# Side-chain swaps in a minibinder against an alpha-D-phosphohexomutase domain protein

The target is an alpha-D-phosphohexomutase alpha/beta/alpha domain-containing protein from the Terrabacteria group.

Target sequence: MLRGDILDKAFYELQNGSDIRGIALEGVQGQRVNLTGERVKAISKAFAVWLSKRAGKDITDLRISIGMDSRLSSPSIKKKASEGLIDSGCNVYDFAMASTPAMFMSTVTDGYKYDGAVMITASHLPYNRNGMKIFFS

Starting minibinder: MESFPEKFKKLSAKEKFSIFHSYAAGKVPKDSKAFKYVEKQVNNAEEYRVNIKQLLRVAIALINGTLDRDEI

Here is the predicted structure of the unmutated complex.
């Protein structure tokens, strides 16, 4: 375990299987926002770095699509995720509101073939939650 | 006769997205070739998902200034 065990634990609370999931809006008793803009930005920077190594491409050559669902917290989360990718030097293609199938298909469909895709969504979870589904080709 | 994957490949970006959005909304007939093609691609999506635990380790290392890019 890393020497930053407390920081590790806070980030690992966001793991939900193959997704990032967390609390994105205040207002539910006993639940604090843990999917913060800072953490979203850090996760997005991590994706840029990881993807650059995986794809064997300079990070400035990466083409990454991003989209969101209609939840209240989705625009601010998408903005922070986009900032993390852009700050890393990636080419970001904003699909605005899009579906999860569309975001996945953008990595494998001829004419798109992005190196990665980020979808801001929490599917059927309560209104105060959100998440990130992250794909690569 | 041209297969649906071949027809899909020739579609514009806008046309392709229309199909993806119709699929997500449940508006593509389930017995259509379009549905079957899109469904197969979406069902394979898990193979294209990033390992979240590994991603979080990289995020932590970036914040801490301890990332070794050779170990990614």
């Amino acid at each position: 375990m890393l020497r930053g065990d407390i920081l590790d634990k806070a980030f690992y609370e966001l793991q939900n299987g193959s997704d990032i999931r967390g609390i994105a809006l205040e207002g539910v008793q006993g639940q604090r926002v843990n999917l913060t803009g800072e953490r979203v930005k850090a996760i997005s920077k991590a994706f840029a770095v990881w993807l650059s190594k995986r794809a064997g491409k300079d990070i400035t050559d990466l083409r990454i699509s991003i989209g969101m669902d209609s939840r209240l917290s989705s625009p601010s989360i998408k903005k922070k995720a986009s900032e993390g990718l852009i700050d890393s030097g990636c080419n970001v293609y904003d699909f605005a509101m899009a579906s999860t199938p569309a975001m996945f298909m953008s990595t494998v469909t001829d004419g798109y073939k992005y190196d990665g895709a980020v979808m801001i969504t929490a599917s059927h979870l309560p209104y105060n939650r959100n998440g990130m589904k992250i794909f690569f080709s | 006769m041209e297969s649906f994957p071949e027809k899909f490949k020739k579609l514009s970006a806008k046309e392709k997205f229309s199909i993806f959005h119709s699929y997500a909304a449940g508006k593509v007939p389930k017995d259509s070739k379009a549905f079957k093609y899109v469904e197969k691609q979406v069902n394979n999506a898990e193979e294209y998902r990033v390992n979240i635990k590994q991603l979080l380790r990289v995020a932590i290392a970036l914040i801490n200034g301890t990332l070794d890019r050779d170990e990614i």

All structures and effects on binding described here come from computation, not experiment.

## Round 1: phenylalanine 17 to methionine, lysine 53 to arginine

In the binder's second helix, Phe17 lies against target Phe95 and Tyr112. In its fourth, Lys53 rests on target Tyr12. With both swaps the modelled interaction gets stronger, and the pair is carried forward.

Met17 touches target Ala102, Ser106 and Tyr112, while Arg53 reaches target Gln15 as well as Tyr12. Flexible methionine may fit better than a rigid ring, but neither swap can be credited alone.

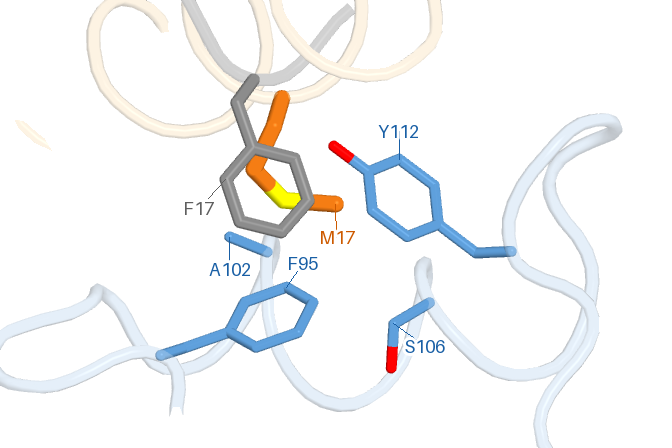
Phenylalanine 17 to methionine, with the old side chain gray, the new one orange, and target Phe95, Ala102, Ser106 and Tyr112 blue. In every panel, a dashed line is a polar contact in that particular model; a bond that most other predictions lack is treated as absent in the text.

## Round 2: arginine 49 to phenylalanine, isoleucine 72 to threonine

The binder's loop residue Arg49 forms a salt bridge with target Asp19 and a hydrogen bond to the backbone of target Ser18. Its terminal Ile72 touches target Trp50 and Lys53. The pair is predicted to be very harmful and is dropped.

No reliable bound arrangement emerges. Phenylalanine cannot reproduce arginine's polar contacts, and threonine offers less nonpolar surface, so either could contribute.

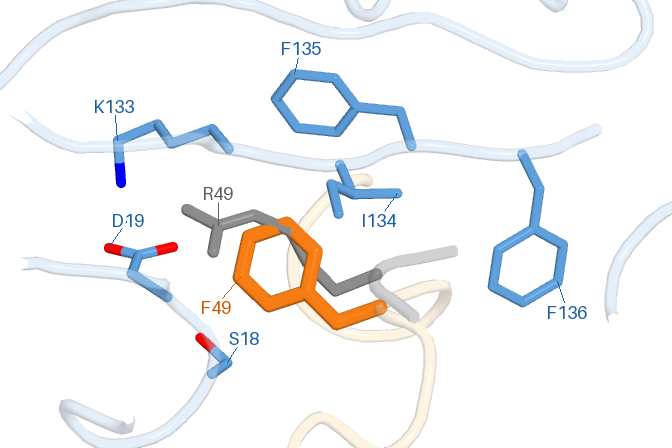
Arginine 49 to phenylalanine, near target Ser18, Asp19, Lys133 and Phe135.

## Round 3: arginine 69 to tyrosine

Arg69, in the binder's tail, only grazes target Val49 and Lys53. Tyrosine strengthens the modelled interaction and joins the best design so far.

Tyr69 settles against target Val49 and makes a backbone hydrogen bond with target Lys53. The gain may reflect this closer fit or the removal of a positive charge near that lysine.

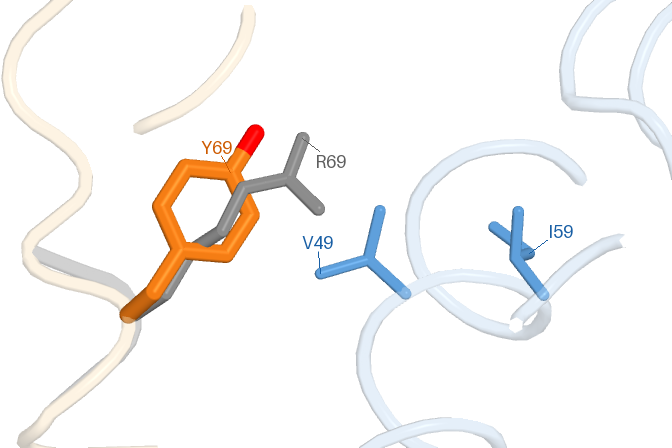
Arginine 69 to tyrosine, with target Val49 and Ile59.

## Round 4: arginine 49 to threonine, alanine 59 to lysine

Binder Arg49 pairs with target Asp19, while Ala59, in the binder's fourth helix, sits against target Phe11. The modelled interaction gets much weaker, so neither swap stays.

The binder's placement is too uncertain to assign contacts. Threonine cannot form the salt bridge, and lysine brings bulk and charge to a nonpolar spot. Both are plausible causes.

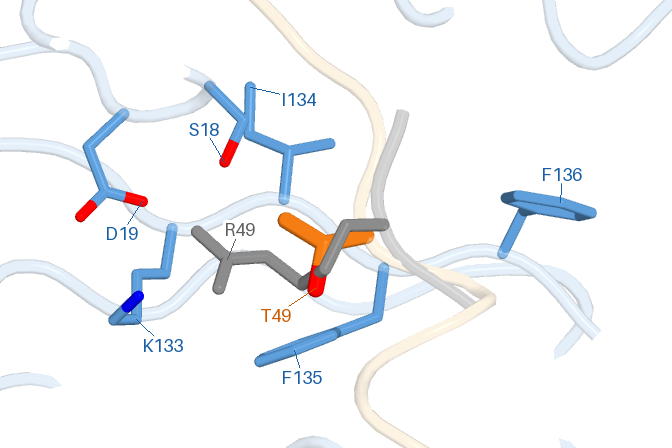
Arginine 49 to threonine, beside target Ser18, Asp19, Lys133 and Phe135.

## Round 5: tyrosine 23 to methionine, glutamine 54 to isoleucine

Tyr23, in the binder's second helix, leans on target Pro101. Gln54, in its fourth, lies against target Trp50 and hydrogen-bonds to it. Together the swaps are predicted to be very harmful, and both are discarded.

Each new side chain only brushes its partner. The bond to Trp50 disappears, as do hydrogen bonds from binder Ala13 and Lys16 to target Tyr112 and Asp110. Looser packing at either site could be responsible.

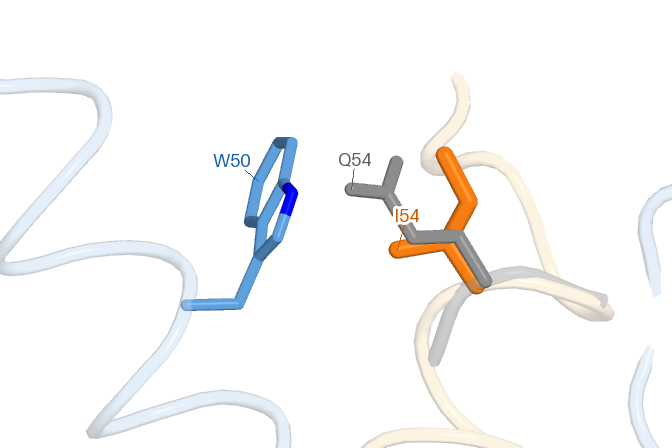
Glutamine 54 to isoleucine, next to target Trp50.

## Round 6: alanine 59 to lysine, asparagine 64 to leucine

Along the binder's fourth helix, Ala59 meets target Phe11 and Asn64 scarcely reaches target Leu7. The result is a much weaker modelled interaction, and the pair is set aside.

Again the binder finds no dependable position. Lys59 is shared with round 4, which suggests that it fits poorly beside Phe11, although it is never tested alone.

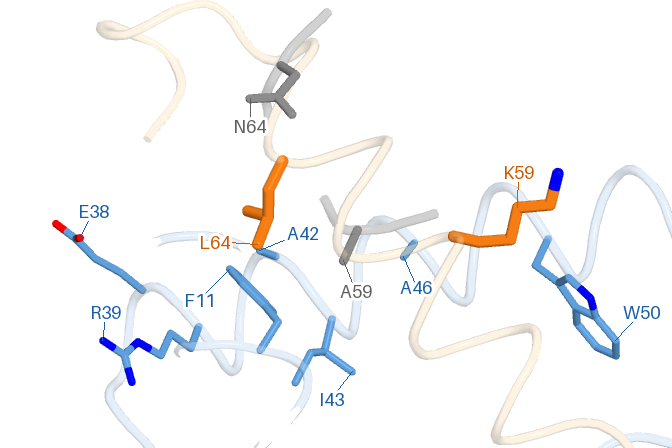
Alanine 59 to lysine and asparagine 64 to leucine, laid onto the earlier design's pose, with target Phe11, Ala42, Ile43 and Ala46.

## Round 7: methionine 17 to histidine

Binder Met17 now contacts target Phe95, Ala102 and Tyr112. Histidine is predicted to be harmful, so methionine stays.

His17 makes only glancing contact with target Val108 and Lys113, and binder Phe20 loses target Ala102. A polar ring probably suits this largely nonpolar patch less well.

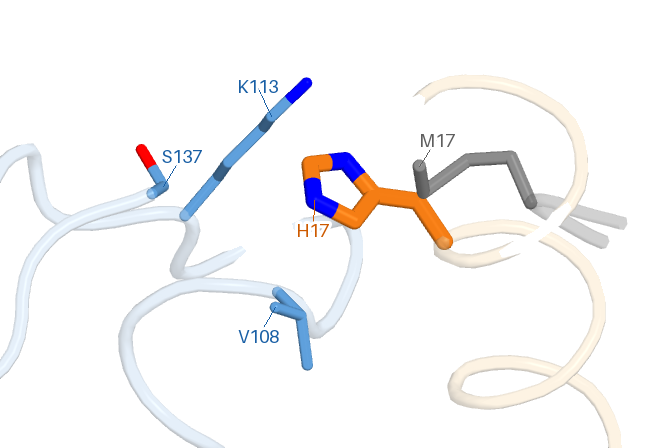
Methionine 17 to histidine, with the old binder laid onto the new pose near target Val108, Lys113 and Ser137.

## Round 8: arginine 53 to threonine, leucine 56 to methionine

Binder Arg53 touches target Tyr12. One helical turn along, Leu56 nestles among target Phe11, Tyr12, Gln15, Ile20 and Ile43. The swaps are predicted to be harmless but bring no gain, and they are not adopted.

Thr53 makes a backbone hydrogen bond with target Tyr12 and also bonds to Gln15. Met56 keeps all of leucine's partners except Gln15, which may be why little changes.

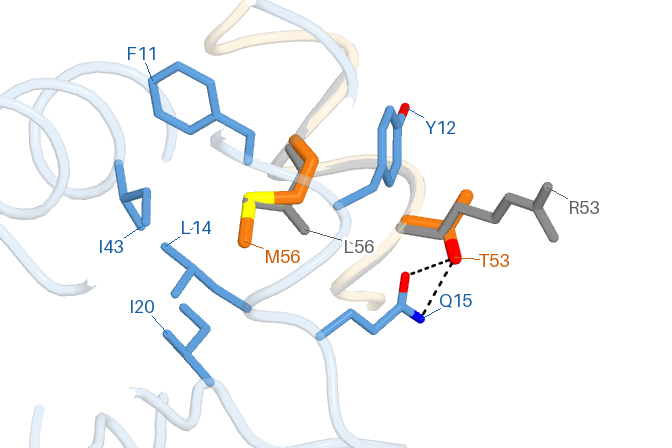
Leucine 56 to methionine and arginine 53 to threonine, among target Phe11, Tyr12, Gln15, Ile20 and Ile43.

## Round 9: arginine 49 to methionine

Besides bonding to target Ser18 and Asp19, binder Arg49 lies along target Phe135 and the like-charged Lys133. The modelled interaction gets weaker with methionine, and arginine is retained.

Met49 still touches target Ser18, Lys133 and Phe135 but makes neither the salt bridge nor the hydrogen bond. Those bonds apparently outweigh any repulsion from Lys133, consistent with rounds 2 and 4.

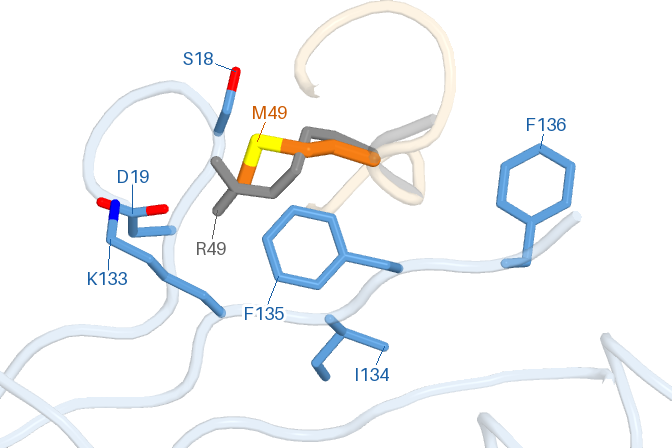
Arginine 49 to methionine, with target Ser18, Asp19, Lys133 and Phe135.

## Round 10: asparagine 44 to glutamate

Asn44, in the binder's third helix, has only marginal contact with target Phe104. This swap is predicted to be harmful and is left behind.

Glu44 finds no steady partner, and the distant hydrogen bonds of binder Ala13 and Lys16 are lost. The local contacts do not explain the result.

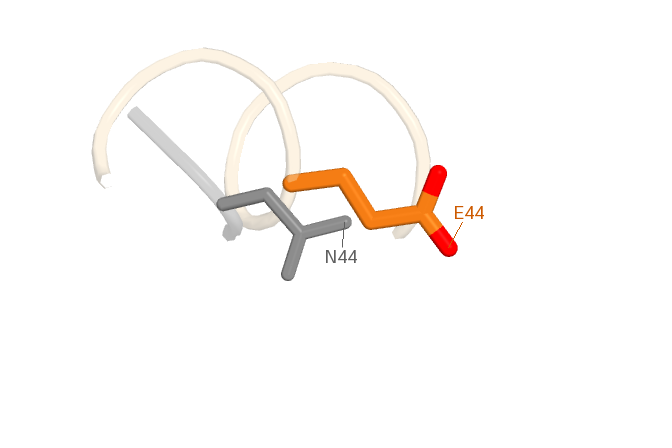
Asparagine 44 to glutamate, with no target residue close enough to draw.

## Round 11: alanine 24 to glycine

Ala24, in the binder's second helix, rests against target Pro101. With glycine the modelled interaction gets much stronger, making this the best design so far.

Gly24 only skims target Ser99 and Pro101, but binder Met17 gains contacts with target Met105, Ser106 and Thr109. Removing a methyl group may let the helix settle more snugly. The hydrogen bonds of binder Ala13 and Lys16 vanish here too, so their loss alone is unlikely to explain rounds 5 and 10.

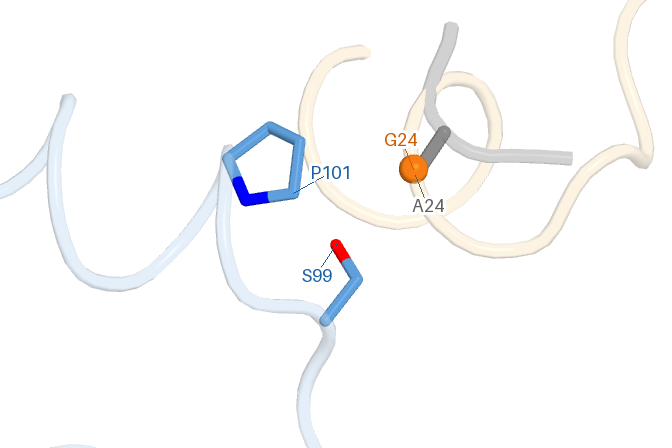
Alanine 24 to glycine, beside target Ser99 and Pro101.

## Round 12: glutamine 54 to serine

Binder Gln54 still touches and hydrogen-bonds to target Trp50. Serine leaves the modelled interaction about the same, and glutamine remains.

Ser54 has no lasting target contact, so the bond appears dispensable. That points toward the swap at position 23, or isoleucine itself, in round 5, although that design lacks Gly24.

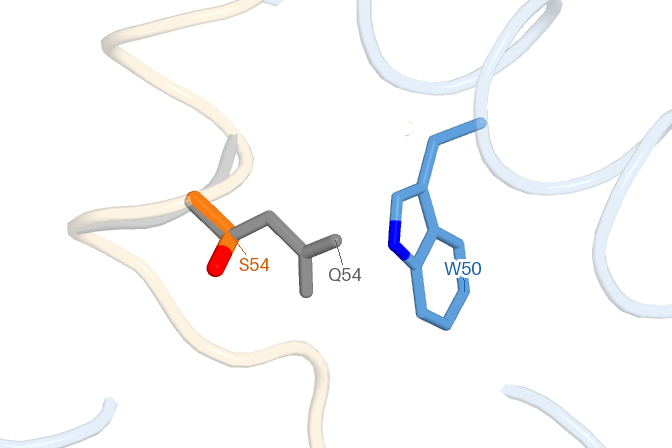
Glutamine 54 to serine, near target Trp50.

## Round 13: tyrosine 69 to aspartate

Binder Tyr69 lies on target Val49 and has a backbone hydrogen bond with target Lys53. Aspartate is predicted to be harmless, though no better, so tyrosine is kept.

Asp69 merely grazes target Lys53, while binder Arg53 gains a hydrogen bond to target Gln15. Since the ring seems expendable, the gain in round 3 may owe more to removing arginine's positive charge.

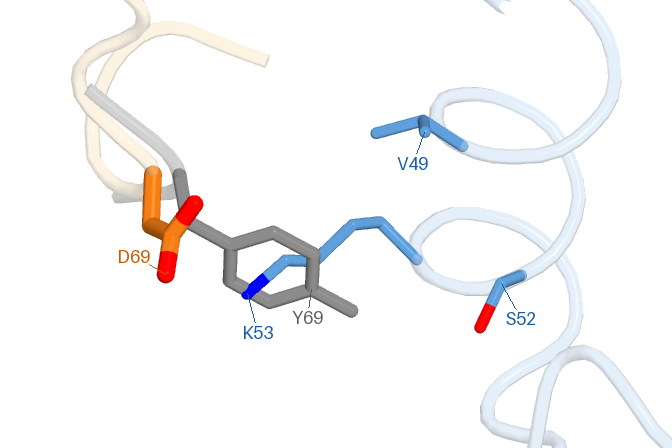
Tyrosine 69 to aspartate, with target Val49, Ser52 and Lys53.

## Round 14: methionine 17 to glutamine

Binder Met17 is now surrounded by target Ala102, Met105, Ser106, Thr109 and Tyr112. Glutamine makes the modelled interaction much weaker and is rejected.

Of those partners, Gln17 keeps only Thr109, and binder His21 loses its contact with target Ala98 and a backbone hydrogen bond with Ser99. Glutamine is close to methionine in size, so polarity is the likely problem, as with histidine.

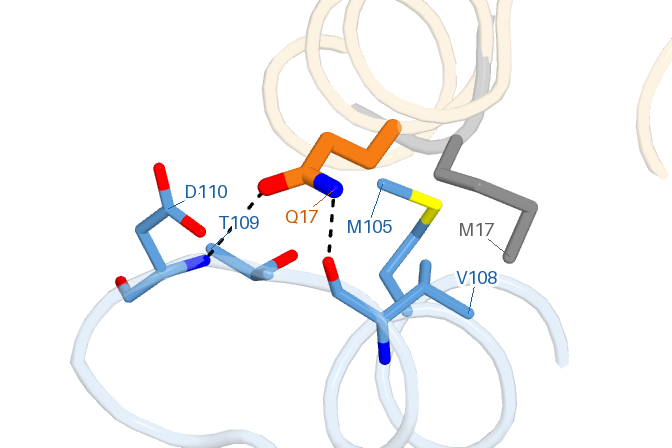
Methionine 17 to glutamine, with the old binder laid onto the new pose near target Met105, Val108, Thr109 and Asp110.

## Round 15: valine 42 to threonine

From the binder's third helix, Val42 presses on target Phe104 and Met105. Threonine is predicted to be harmful, and valine stays.

Thr42 holds Met105 but loses Phe104, and binder Glu47 parts from target Phe104 and Phe135. The swap trades a methyl for a hydroxyl with little change in shape, suggesting that this site favors a nonpolar group.

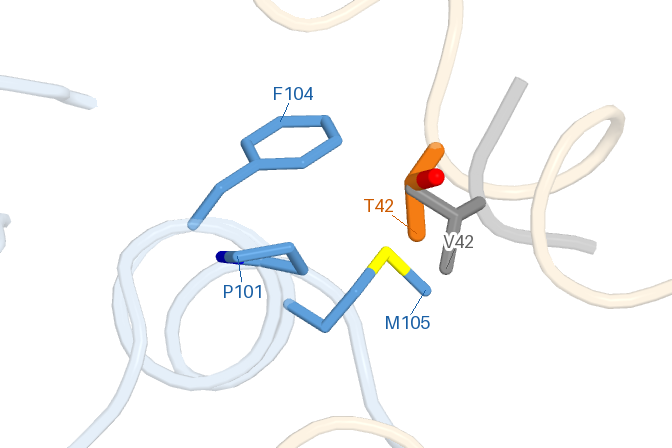
Valine 42 to threonine, beside target Pro101, Phe104 and Met105.

## Round 16: leucine 55 to glutamate

Leu55, in the binder's fourth helix, fits against Ile43, Ala46 and Phe47 on a target helix. The modelled interaction gets much weaker, so the swap is dropped.

Glu55 touches target Trp50 instead, and the binder shifts on the target. Burying a charge among nonpolar side chains is probably too costly.

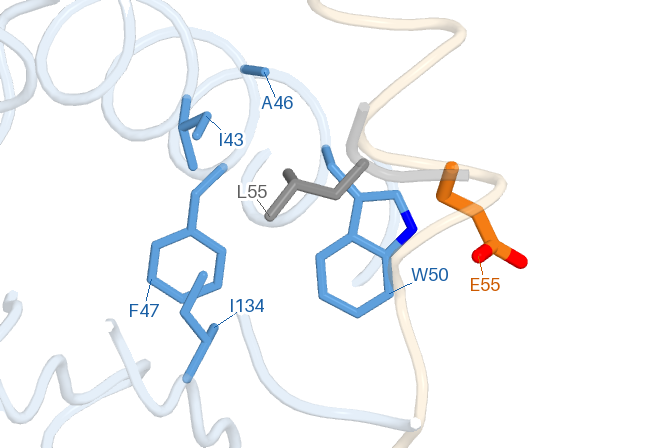
Leucine 55 to glutamate, among target Ile43, Ala46, Phe47, Trp50 and Ile134.

## The resulting design

The best design overall comes from round 11 and is predicted to bind much more strongly than the start. It carries phenylalanine 17 to methionine, alanine 24 to glycine, lysine 53 to arginine and arginine 69 to tyrosine.

Final sequence: MESFPEKFKKLSAKEKMSIFHSYGAGKVPKDSKAFKYVEKQVNNAEEYRVNIRQLLRVAIALINGTLDYDEI

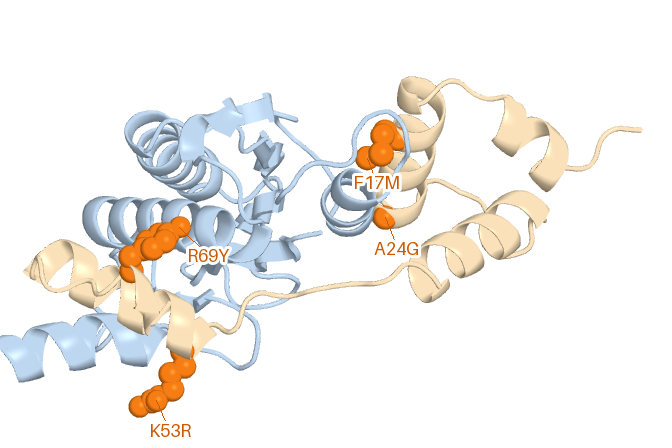
The whole final complex, with the target pale blue, the binder pale orange, and side chains that differ from the start as orange spheres.

## What this target wants from a binder

The predictions favor nonpolar side chains on two target surfaces. On the first, running from target Pro101 to Tyr112, they prefer methionine to histidine or glutamine at binder position 17, and valine to threonine at 42. Glycine is strongly favored over alanine at 24.

On the second, binder Leu55 meets target Ile43, Ala46 and Phe47, while binder position 56 appears to accept leucine or methionine beside target Phe11. A small residue seems the safer choice at binder position 59. Binder Ile52, Ile60 and Ile63 also line this surface but are untested.

Between these surfaces, the predictions favor binder Arg49 paired with target Asp19. It is flanked by backbone hydrogen bonds from binder Tyr48 and Val50 to target Phe136 and Ile134. Other binder positions look more tolerant: 54 accepts serine, and 69 accepts tyrosine or aspartate.

The predictions argue against polar side chains at binder positions 17 and 42, glutamate at 44 or 55, arginine at 69, the loss of Arg49 and, less certainly, lysine at 59.